The target was a DNA packaging protein.

Target sequence: MLTLELEEVKNRLRVDHDFDDDEILGLIQASEQEIQGAVSGYGKANTFYKGNALYNLAVINQVGHHYENRSITSQFAKHNVAPSSLALIQSLRGAYALWKSEGSNIE

Starting antibody Fv, with heavy and light chains each numbered sequentially: VH: EVQLVQSGAEVKKPGSSVKVSCKASGGIFRYYLMSWVRQAPGQGLEWMGGIIPILGTTNYAQKFQGRVTITADESTSTAYMELSSLRSEDTAVYYCARQSIVGGKSSNDAASWGQGTLVTVSS VL: NFMLTQPHSVSESPGKTVTISCTRSSGNIEYYDVYWYQQRPGSAPTTVIYRDDQRASGVPDRFSGSIDSSSNSASLTISGLKTEDEADYYCQSNTLLFKYVVFGGGTKLTVL

A model of the two together, with the target as the first chain:
């Protein structure tokens, strides 16, 4: 399930047309899987990601990375994670550890 | 336990500035949006702006852009709001409010409110 | 940017159920968290519901929150109404990365 609005992502990418909508939606899906996989494993912590601004920013940066590099030849494709997303992934891992701890320590 | 404690009430003259503080206890300060919200007598809640330390961002409602400055000091867990060029219409109670931006399920992640700071601008 | 529209007032008898709506004017409400606040006269607001449907600590289970994506709205439902529930109620939501945060206009609940 997508956690980001297509139109808000397009606004952040400065895309003012609809021709790439299906591609951008696919990139959002792929980027969510990449970021979640690096933090918790995909599908393991869905409630942690909804409304999470660190996560939203990491996904947006990842989408932008793929969208801007879509014409680059395959020799550049091995770097699936944007440099700007790597720092956010580290911060998300810290926030995820806290989130797990708070869930355990409600009482 | 989260507590937000604001600085005391102020009486100001038109044209001056006011700076209100909000000290947070509990939680890891940088994981929160700290918002400033005002309420004129008999009126609803009006968002002025907010700061998110971990993102390094500060955002303002369009109505207040250019007159409000929001800052934070992570070492003291304190946020500040300064409103300049005060008018009589700025007489209101000013609240700070804090909410998690990293998605929590514990009671510590519920939004918290300061006690409010009355700012009176006498004409 | 966007608006959250609430009814200006609602009233209902003790023991009954009331629902307060909060309709988002643009953007899809399901992508952003909705918060509900209660404010009694002379007091600061307090949180009743956070993240759409989570009750804040100490809030009775007769308070519940929900989202209706088809109408782009959120609802606060209070069952078993008590006179102490008389207050102003505000919803809140945001845009991506909290560029804007918006409060609804508020709903005065009267328990007759």
């Amino acid at each position: 399930m997508l956690t980001l609005e297509l139109e808000e992502v397009k606004n952040r990418l400065r895309v003012d047309h609809d021709f790439d909508d299906d591609e951008i939606l696919g990139l959002i899906q792929a980027s969510e899987q990449e970021i979640q996989g690096a933090v918790s494993g995909y599908g393991k912590a869905n409630t942690f990601y909804k409304g999470n601004a660190l996560y939203n920013l990491a996904v947006i940066n990842q989408v932008g990375h793929h969208y801007e590099n879509r014409s680059i030849t395959s020799q550049f494709a091995k770097h699936n994670v944007a440099p700007s997303s790597l720092a956010l992934i580290q911060s998300l891992r810290g926030a995820y550890a806290l989130w797990k701890s708070e869930g355990s320590n409600i009482e | 336990e989260v507590q937000l404690v604001q600085s005391g009430a102020e009486v100001k003259k038109p044209g001056s500035s006011v700076k209100v503080s909000c000290k947070a206890s509990g939680g890891i300060f940088r994981y929160y949006l700290m918002s400033w919200v005002r309420q004129a007598p008999g009126q609803g809640l009006e968002w002025m702006g907010g700061i998110i330390p971990i993102l390094g961002t500060t955002n303002y409602a369009q109505k207040f852009q250019g007159r409000v400055t929001i800052t934070a000091d992570e070492s003291t867990s304190t946020a500040y709001m300064e409103l300049s060029s005060l008018r009589s219409e700025d007489t209101a109670v000013y609240y700070c409010a804090r909410q998690s931006i990293v998605g929590g399920k514990s009671s510590n992640d519920a939004a918290s409110w300061g006690q409010g700071t009355l700012v009176t601008v006498s004409s | 940017n966007f608006m959250l529209t609430q009814p200006h007032s609602v009233s209902e008898s003790p023991g009954k159920t009331v629902t307060i709506s909060c309709t988002r004017s643009s953007g899809n409400i399901e992508y952003y968290d909705v918060y509900w606040y209660q404010q009694r006269p002379g007091s600061a607001p307090t949180t009743v519901i956070y993240r759409d449907d989570q009750r804040a600590s100490g809030v009775p289970d007769r308070f519940s929150g929900s989202i209706d994506s088809s109408s782009n709205s959120a609802s606060l439902t209070i069952s078993g109404l008590k006179t102490e529930d008389e207050a102003d109620y505000y919803c809140q939501s945001n845009t991506l990365l909290f560029k804007y945060v918006v409060f609804g206009g508020g709903t005065k609940l009267t328990v007759l």

All structures and effects described here were predicted by a structural model, and none was verified by measurement.

As for heavy I54M, heavy K105D and light F98G, the binder ended up with far worse predicted binding than the starting design. Heavy I54 in CDR-H2 had rested against target L54 and light F98 in CDR-L3 against target A53, while heavy K105 in CDR-H3 had only grazed target T47 and W99. The variant could not be placed reliably. Removing an aromatic ring or reversing a charge may have hurt, but the causes could not be separated.

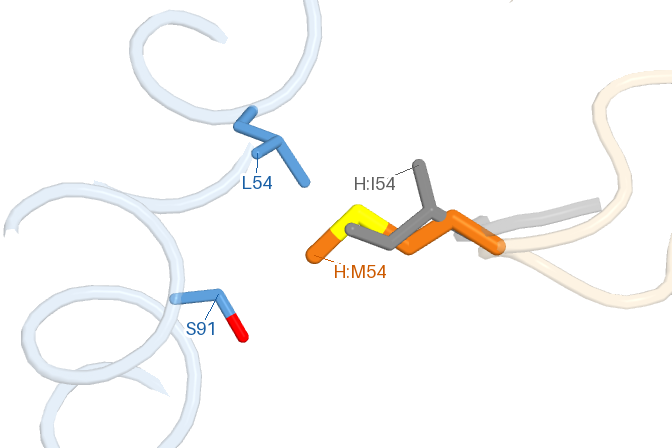
Heavy I54M, laid onto the earlier pose, with the old side chain gray, the new one orange, and target L54 and S91 blue. Throughout, dashed lines are the polar contacts of just the one model drawn; only those that persist from model to model count as bonds in the text.

Logged heavy S106H and light L97M. Predicted affinity for the target: greatly worsened. Heavy S106 in CDR-H3 had touched target E102, and light L97 in CDR-L3 had lain against the helical target residues A53 and L57. No trustworthy pose emerged, so there were no new contacts to explain the drop.

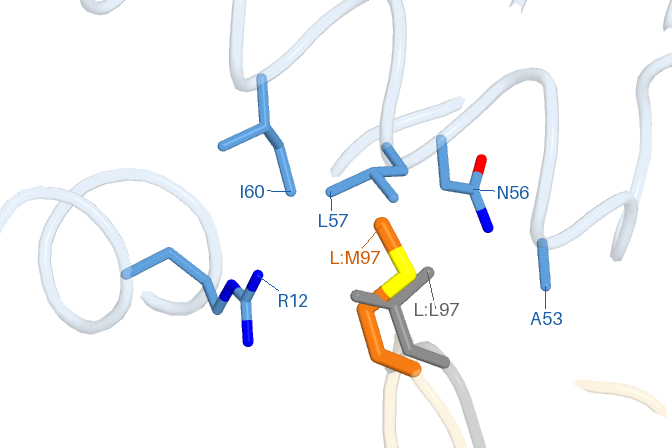
Light L97M beside target R12, A53, N56, L57 and I60.

Heavy I101Y with light G27R was a predicted loss for binding. Heavy I101 in CDR-H3 had both packed against target A53 and made a backbone-to-backbone hydrogen bond with it, while light G27 in CDR-L1 had hardly reached target E5. The variant's placement was uncertain. A tyrosine ring may have been too bulky where the backbones met, though the arginine could also have contributed. The starting sequence remained the working design.

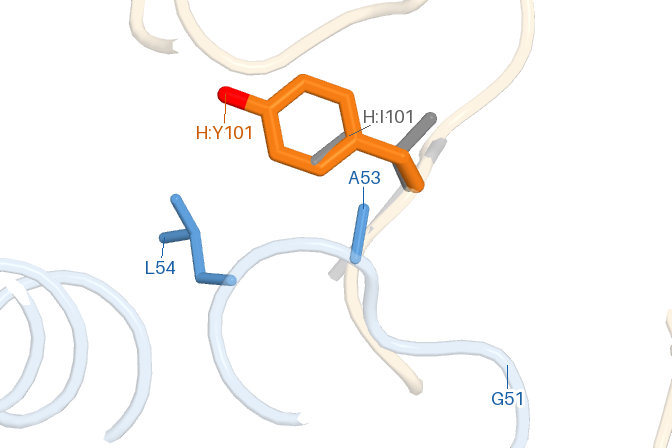
Heavy I101Y beside target G51, A53 and L54.

The variant with heavy I101V and G103P was predicted to form a far tighter complex than the working design. The smaller valine preserved both the packing and the backbone hydrogen bond at target A53. Proline gave up glycine's backbone hydrogen bond to target W99 and settled against target G51 and N52. Heavy L55 gained contact with target A53, heavy K105 replaced heavy S106 against target E102, and heavy D109 no longer sat near that like charge. A stiffer CDR-H3 and less repulsion were plausible reasons, although neither mutation was tested alone. Both were carried forward.

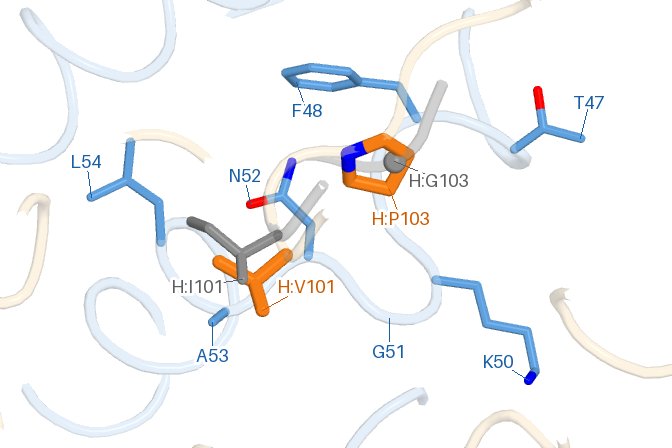
Heavy I101V and G103P with target T47, F48 and K50 through L54.

Light Y31T and F98V vs. the working design, in predicted binding: advantage to the working design. Light Y31 in CDR-L1 had covered target L2 through E5, whereas threonine reached only E5, albeit with a hydrogen bond. Light 98 merely brushed target A53 before and after. Light Y32 switched its hydrogen bond from target E5 to E8, and light L96 and L97 lost some packing. The target's N-terminal loop seemed to prefer a broad ring.

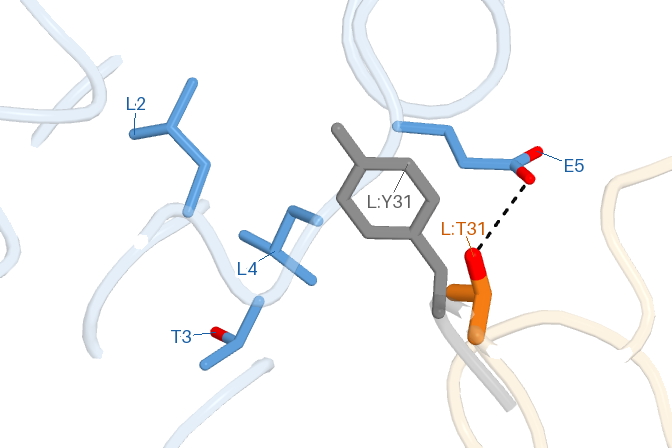
Light Y31T beside target L2, T3, L4 and E5.

The short version for heavy K105P and light T95N: better predicted binding. Lysine had lain against target W99 and E102, with a backbone hydrogen bond to the latter; proline instead leaned on target L98 and E102. In CDR-L3, asparagine turned a glancing contact with target E8 into a hydrogen bond, as suits an amide facing a carboxylate. Heavy P103 also reached target F48, and light L96 gained packing with target L4 and a backbone hydrogen bond to target N56. The pair joined the working design, with the credit unresolved.

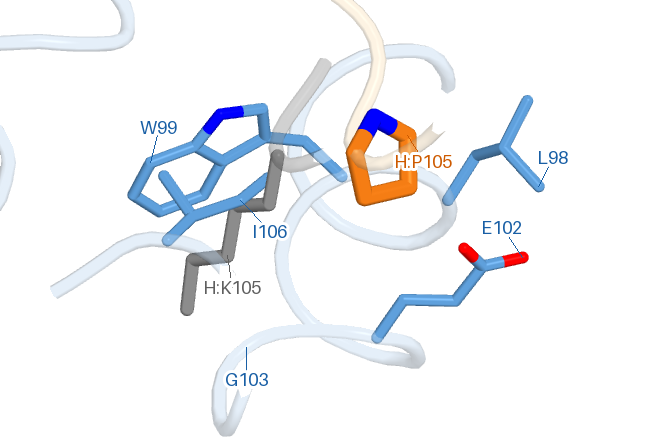
Heavy K105P beside target L98, W99, E102, G103 and I106.

As for heavy Y31K, heavy P105K and light L96V, the binder ended up binding worse in the model. Heavy Y31 in CDR-H1 had covered target A95, but lysine found no stable partner. Restoring lysine at heavy 105 kept target E102 and lost target L98, while light V96 retained leucine's contacts. The lost nonpolar packing along the target's C-terminal helix seemed the likeliest cause.

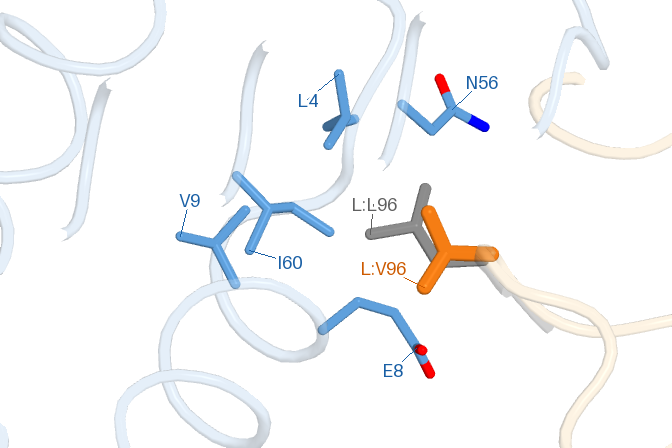
Light L96V among target L4, E8, V9, N56 and I60.

Logged heavy P103G, heavy S106R and light N95T. Computed affinity for the target: worsened. Glycine only skimmed target F48 and N52, where proline had packed, and threonine lost the hydrogen bond to target E8. Arginine reached target W99 and G103 from a position that had lacked steady contact, but this apparently did not offset the two reversions.

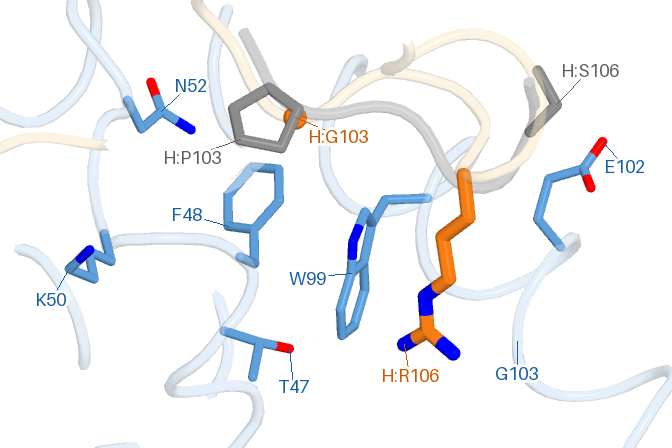
Heavy P103G and S106R with target T47, F48, K50, N52, W99, E102 and G103.

Heavy P105G with light L96Y was a loss for modelled binding. Glycine replaced proline's packing against target L98 and E102 with faint contacts. Tyrosine kept target L4, E8 and N56 and added a hydrogen bond to the E8 backbone, but neither it nor light L97 packed against target I60 any longer. A looser CDR-H3 or a poorer nonpolar fit in CDR-L3 could have been responsible.

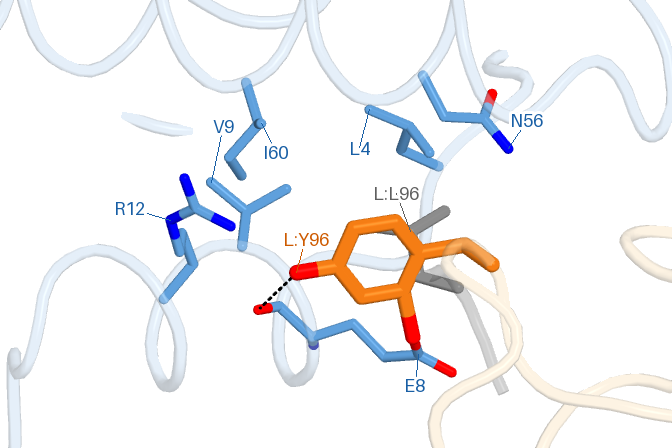
Light L96Y among target L4, E8, V9, R12, N56 and I60.

The complex between the target and the variant with heavy V101H and light L96Y was predicted to be far weaker than that of the working design. Valine had held target A53, and leucine had spanned target L4, E8, N56 and I60; their replacements had no dependable pose. Because the previous variant had retained a pose with the same tyrosine, suspicion fell on the ring at heavy 101.

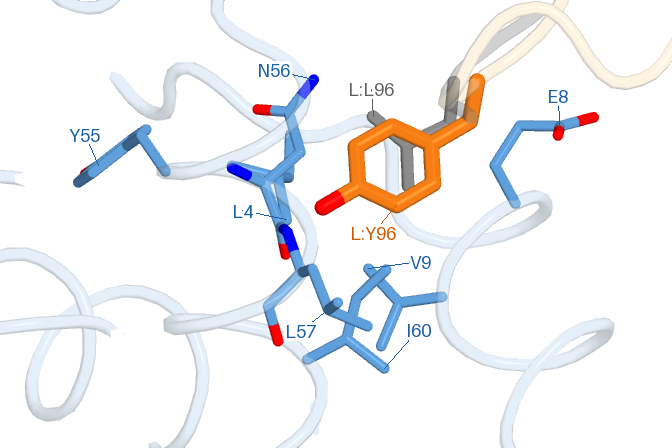
Light L96Y, laid onto the earlier pose, with target L4, E8, V9, Y55, N56, L57 and I60.

Heavy V101M and light D52G vs. the working design, in predicted binding: a large advantage to the working design. Methionine preserved valine's contacts with target A53. Glycine removed the CDR-L2 salt bridge to target K50, and the bridge from light D33 disappeared too. Light L96 also lost its backbone hydrogen bond to target N56. Stripping the lysine of its acidic partners was a plausible cause, although a cost from the longer methionine could not be excluded.

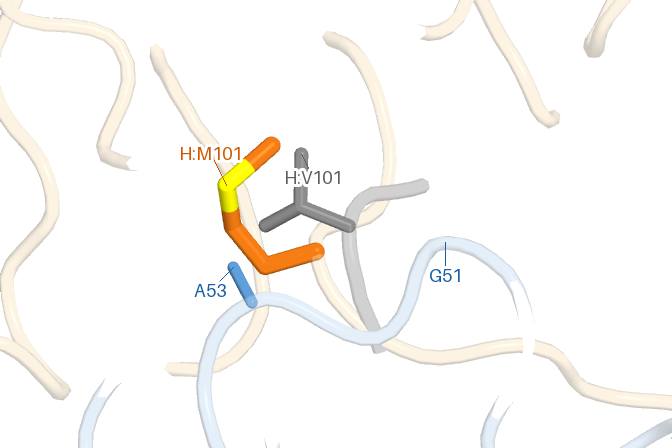
Heavy V101M beside target G51 and A53.

The short version for heavy G104T, light Y31F and light L96H: better binding was expected. Heavy 104 stayed at the fringe, near target W99. Phenylalanine kept target T3 through E5 and also reached L2, suggesting that tyrosine's hydroxyl was dispensable. Histidine gave up target I60 but kept leucine's other contacts, adding a hydrogen bond to the backbone of target E5 and one from its own backbone to target E8. Light Y32 gained hydrogen bonds to target E8 and K50. This richer polar network may have explained the gain, and all three mutations entered the working design.

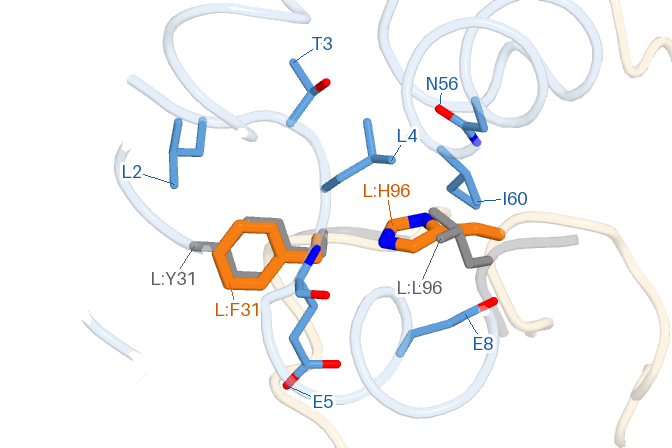
Light L96H and Y31F with target L2 through E5, E8, N56 and I60.

As for heavy L55R and T104G, the binder ended up with much poorer predicted binding. Heavy L55 in CDR-H2 had sat against target A53 and L54, whereas heavy T104 had only grazed target W99. No reliable pose was found. Since earlier working designs had carried glycine at heavy 104, the likelier problem was a long, charged arginine on that nonpolar patch.

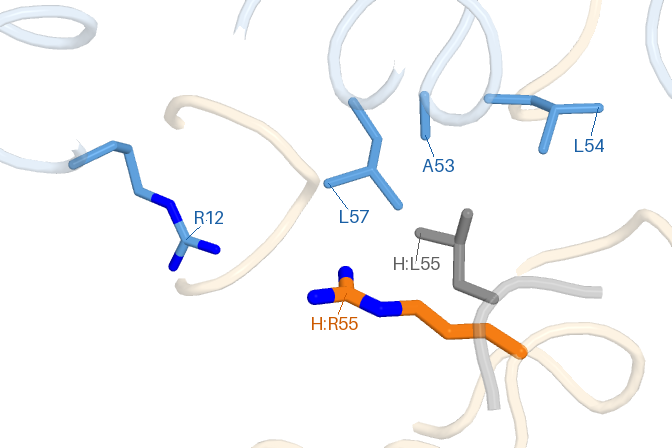
Heavy L55R, laid onto the earlier pose, with target R12, A53, L54 and L57.

Logged heavy P103M, heavy T104L and light G27R. Predicted affinity for the target: sharply worsened. Methionine kept target F48 and exchanged target N52 for W99, leucine remained marginal, and arginine gained packing against target E5 and E7. Light R51 lost its hydrogen bond to the backbone of target K50, but other contacts appeared. The contacts did not explain so large a drop; losing proline's rigidity was one possibility.

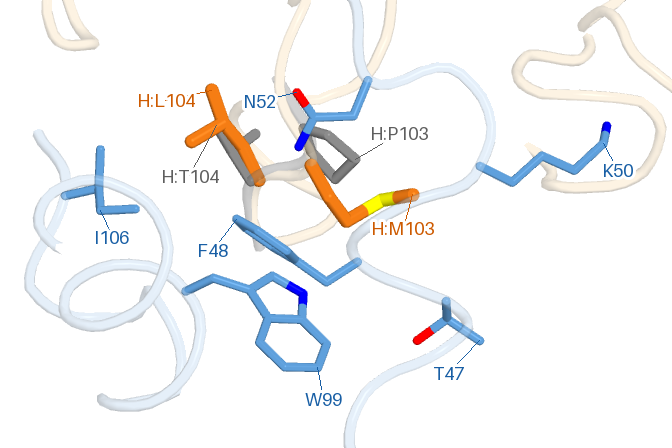
Heavy P103M and T104L with target T47, F48, K50, N52, W99 and I106.

The best design overall carried heavy I101V, G103P, G104T and K105P with light Y31F, T95N and L96H. It was predicted to bind far better than the start, and its interface was modelled with confidence.

Final sequence: VH: EVQLVQSGAEVKKPGSSVKVSCKASGGIFRYYLMSWVRQAPGQGLEWMGGIIPILGTTNYAQKFQGRVTITADESTSTAYMELSSLRSEDTAVYYCARQSVVPTPSSNDAASWGQGTLVTVSS VL: NFMLTQPHSVSESPGKTVTISCTRSSGNIEFYDVYWYQQRPGSAPTTVIYRDDQRASGVPDRFSGSIDSSSNSASLTISGLKTEDEADYYCQSNNHLFKYVVFGGGTKLTVL

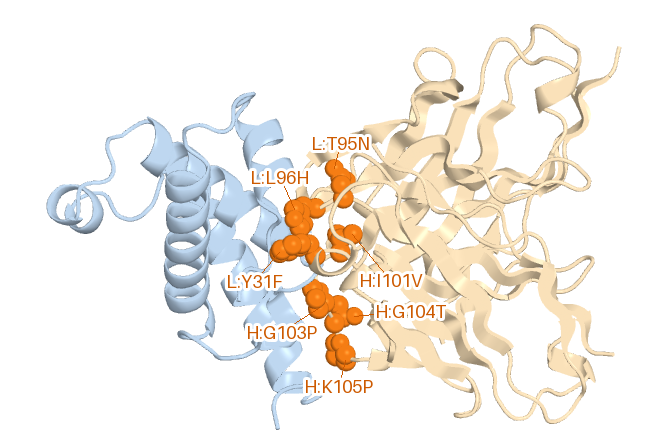
The whole final complex, with the target pale blue, the binder pale orange and side chains that differ from the start as orange spheres.

Because mutations always came in groups, the preferences at single positions remained inferences. On the heavy chain, the predictions favored nonpolar side chains around target A53 and L54, supplied by heavy I54, L55, V102 and a compact V101 whose backbone paired with the target's. They also favored proline at heavy 103, against target F48 and N52, and at heavy 105, beside target E102. Heavy I28 and Y31 covered target L98 and A95.

On the light chain, the predictions favored an aromatic ring at 31 over target L2 through E5, and hydrogen-bonding side chains around target E5 and E8, as in light Y32, N95 and H96. The best design also kept light D33 and D52 paired with target K50, and light L97 against target L57 and I60. Predicted binding fell in variants that put a ring or a long side chain at heavy 101, replaced either proline, placed a positive charge at heavy 31, heavy 55 or light 27, shrank light 31, or removed the acid at light 52.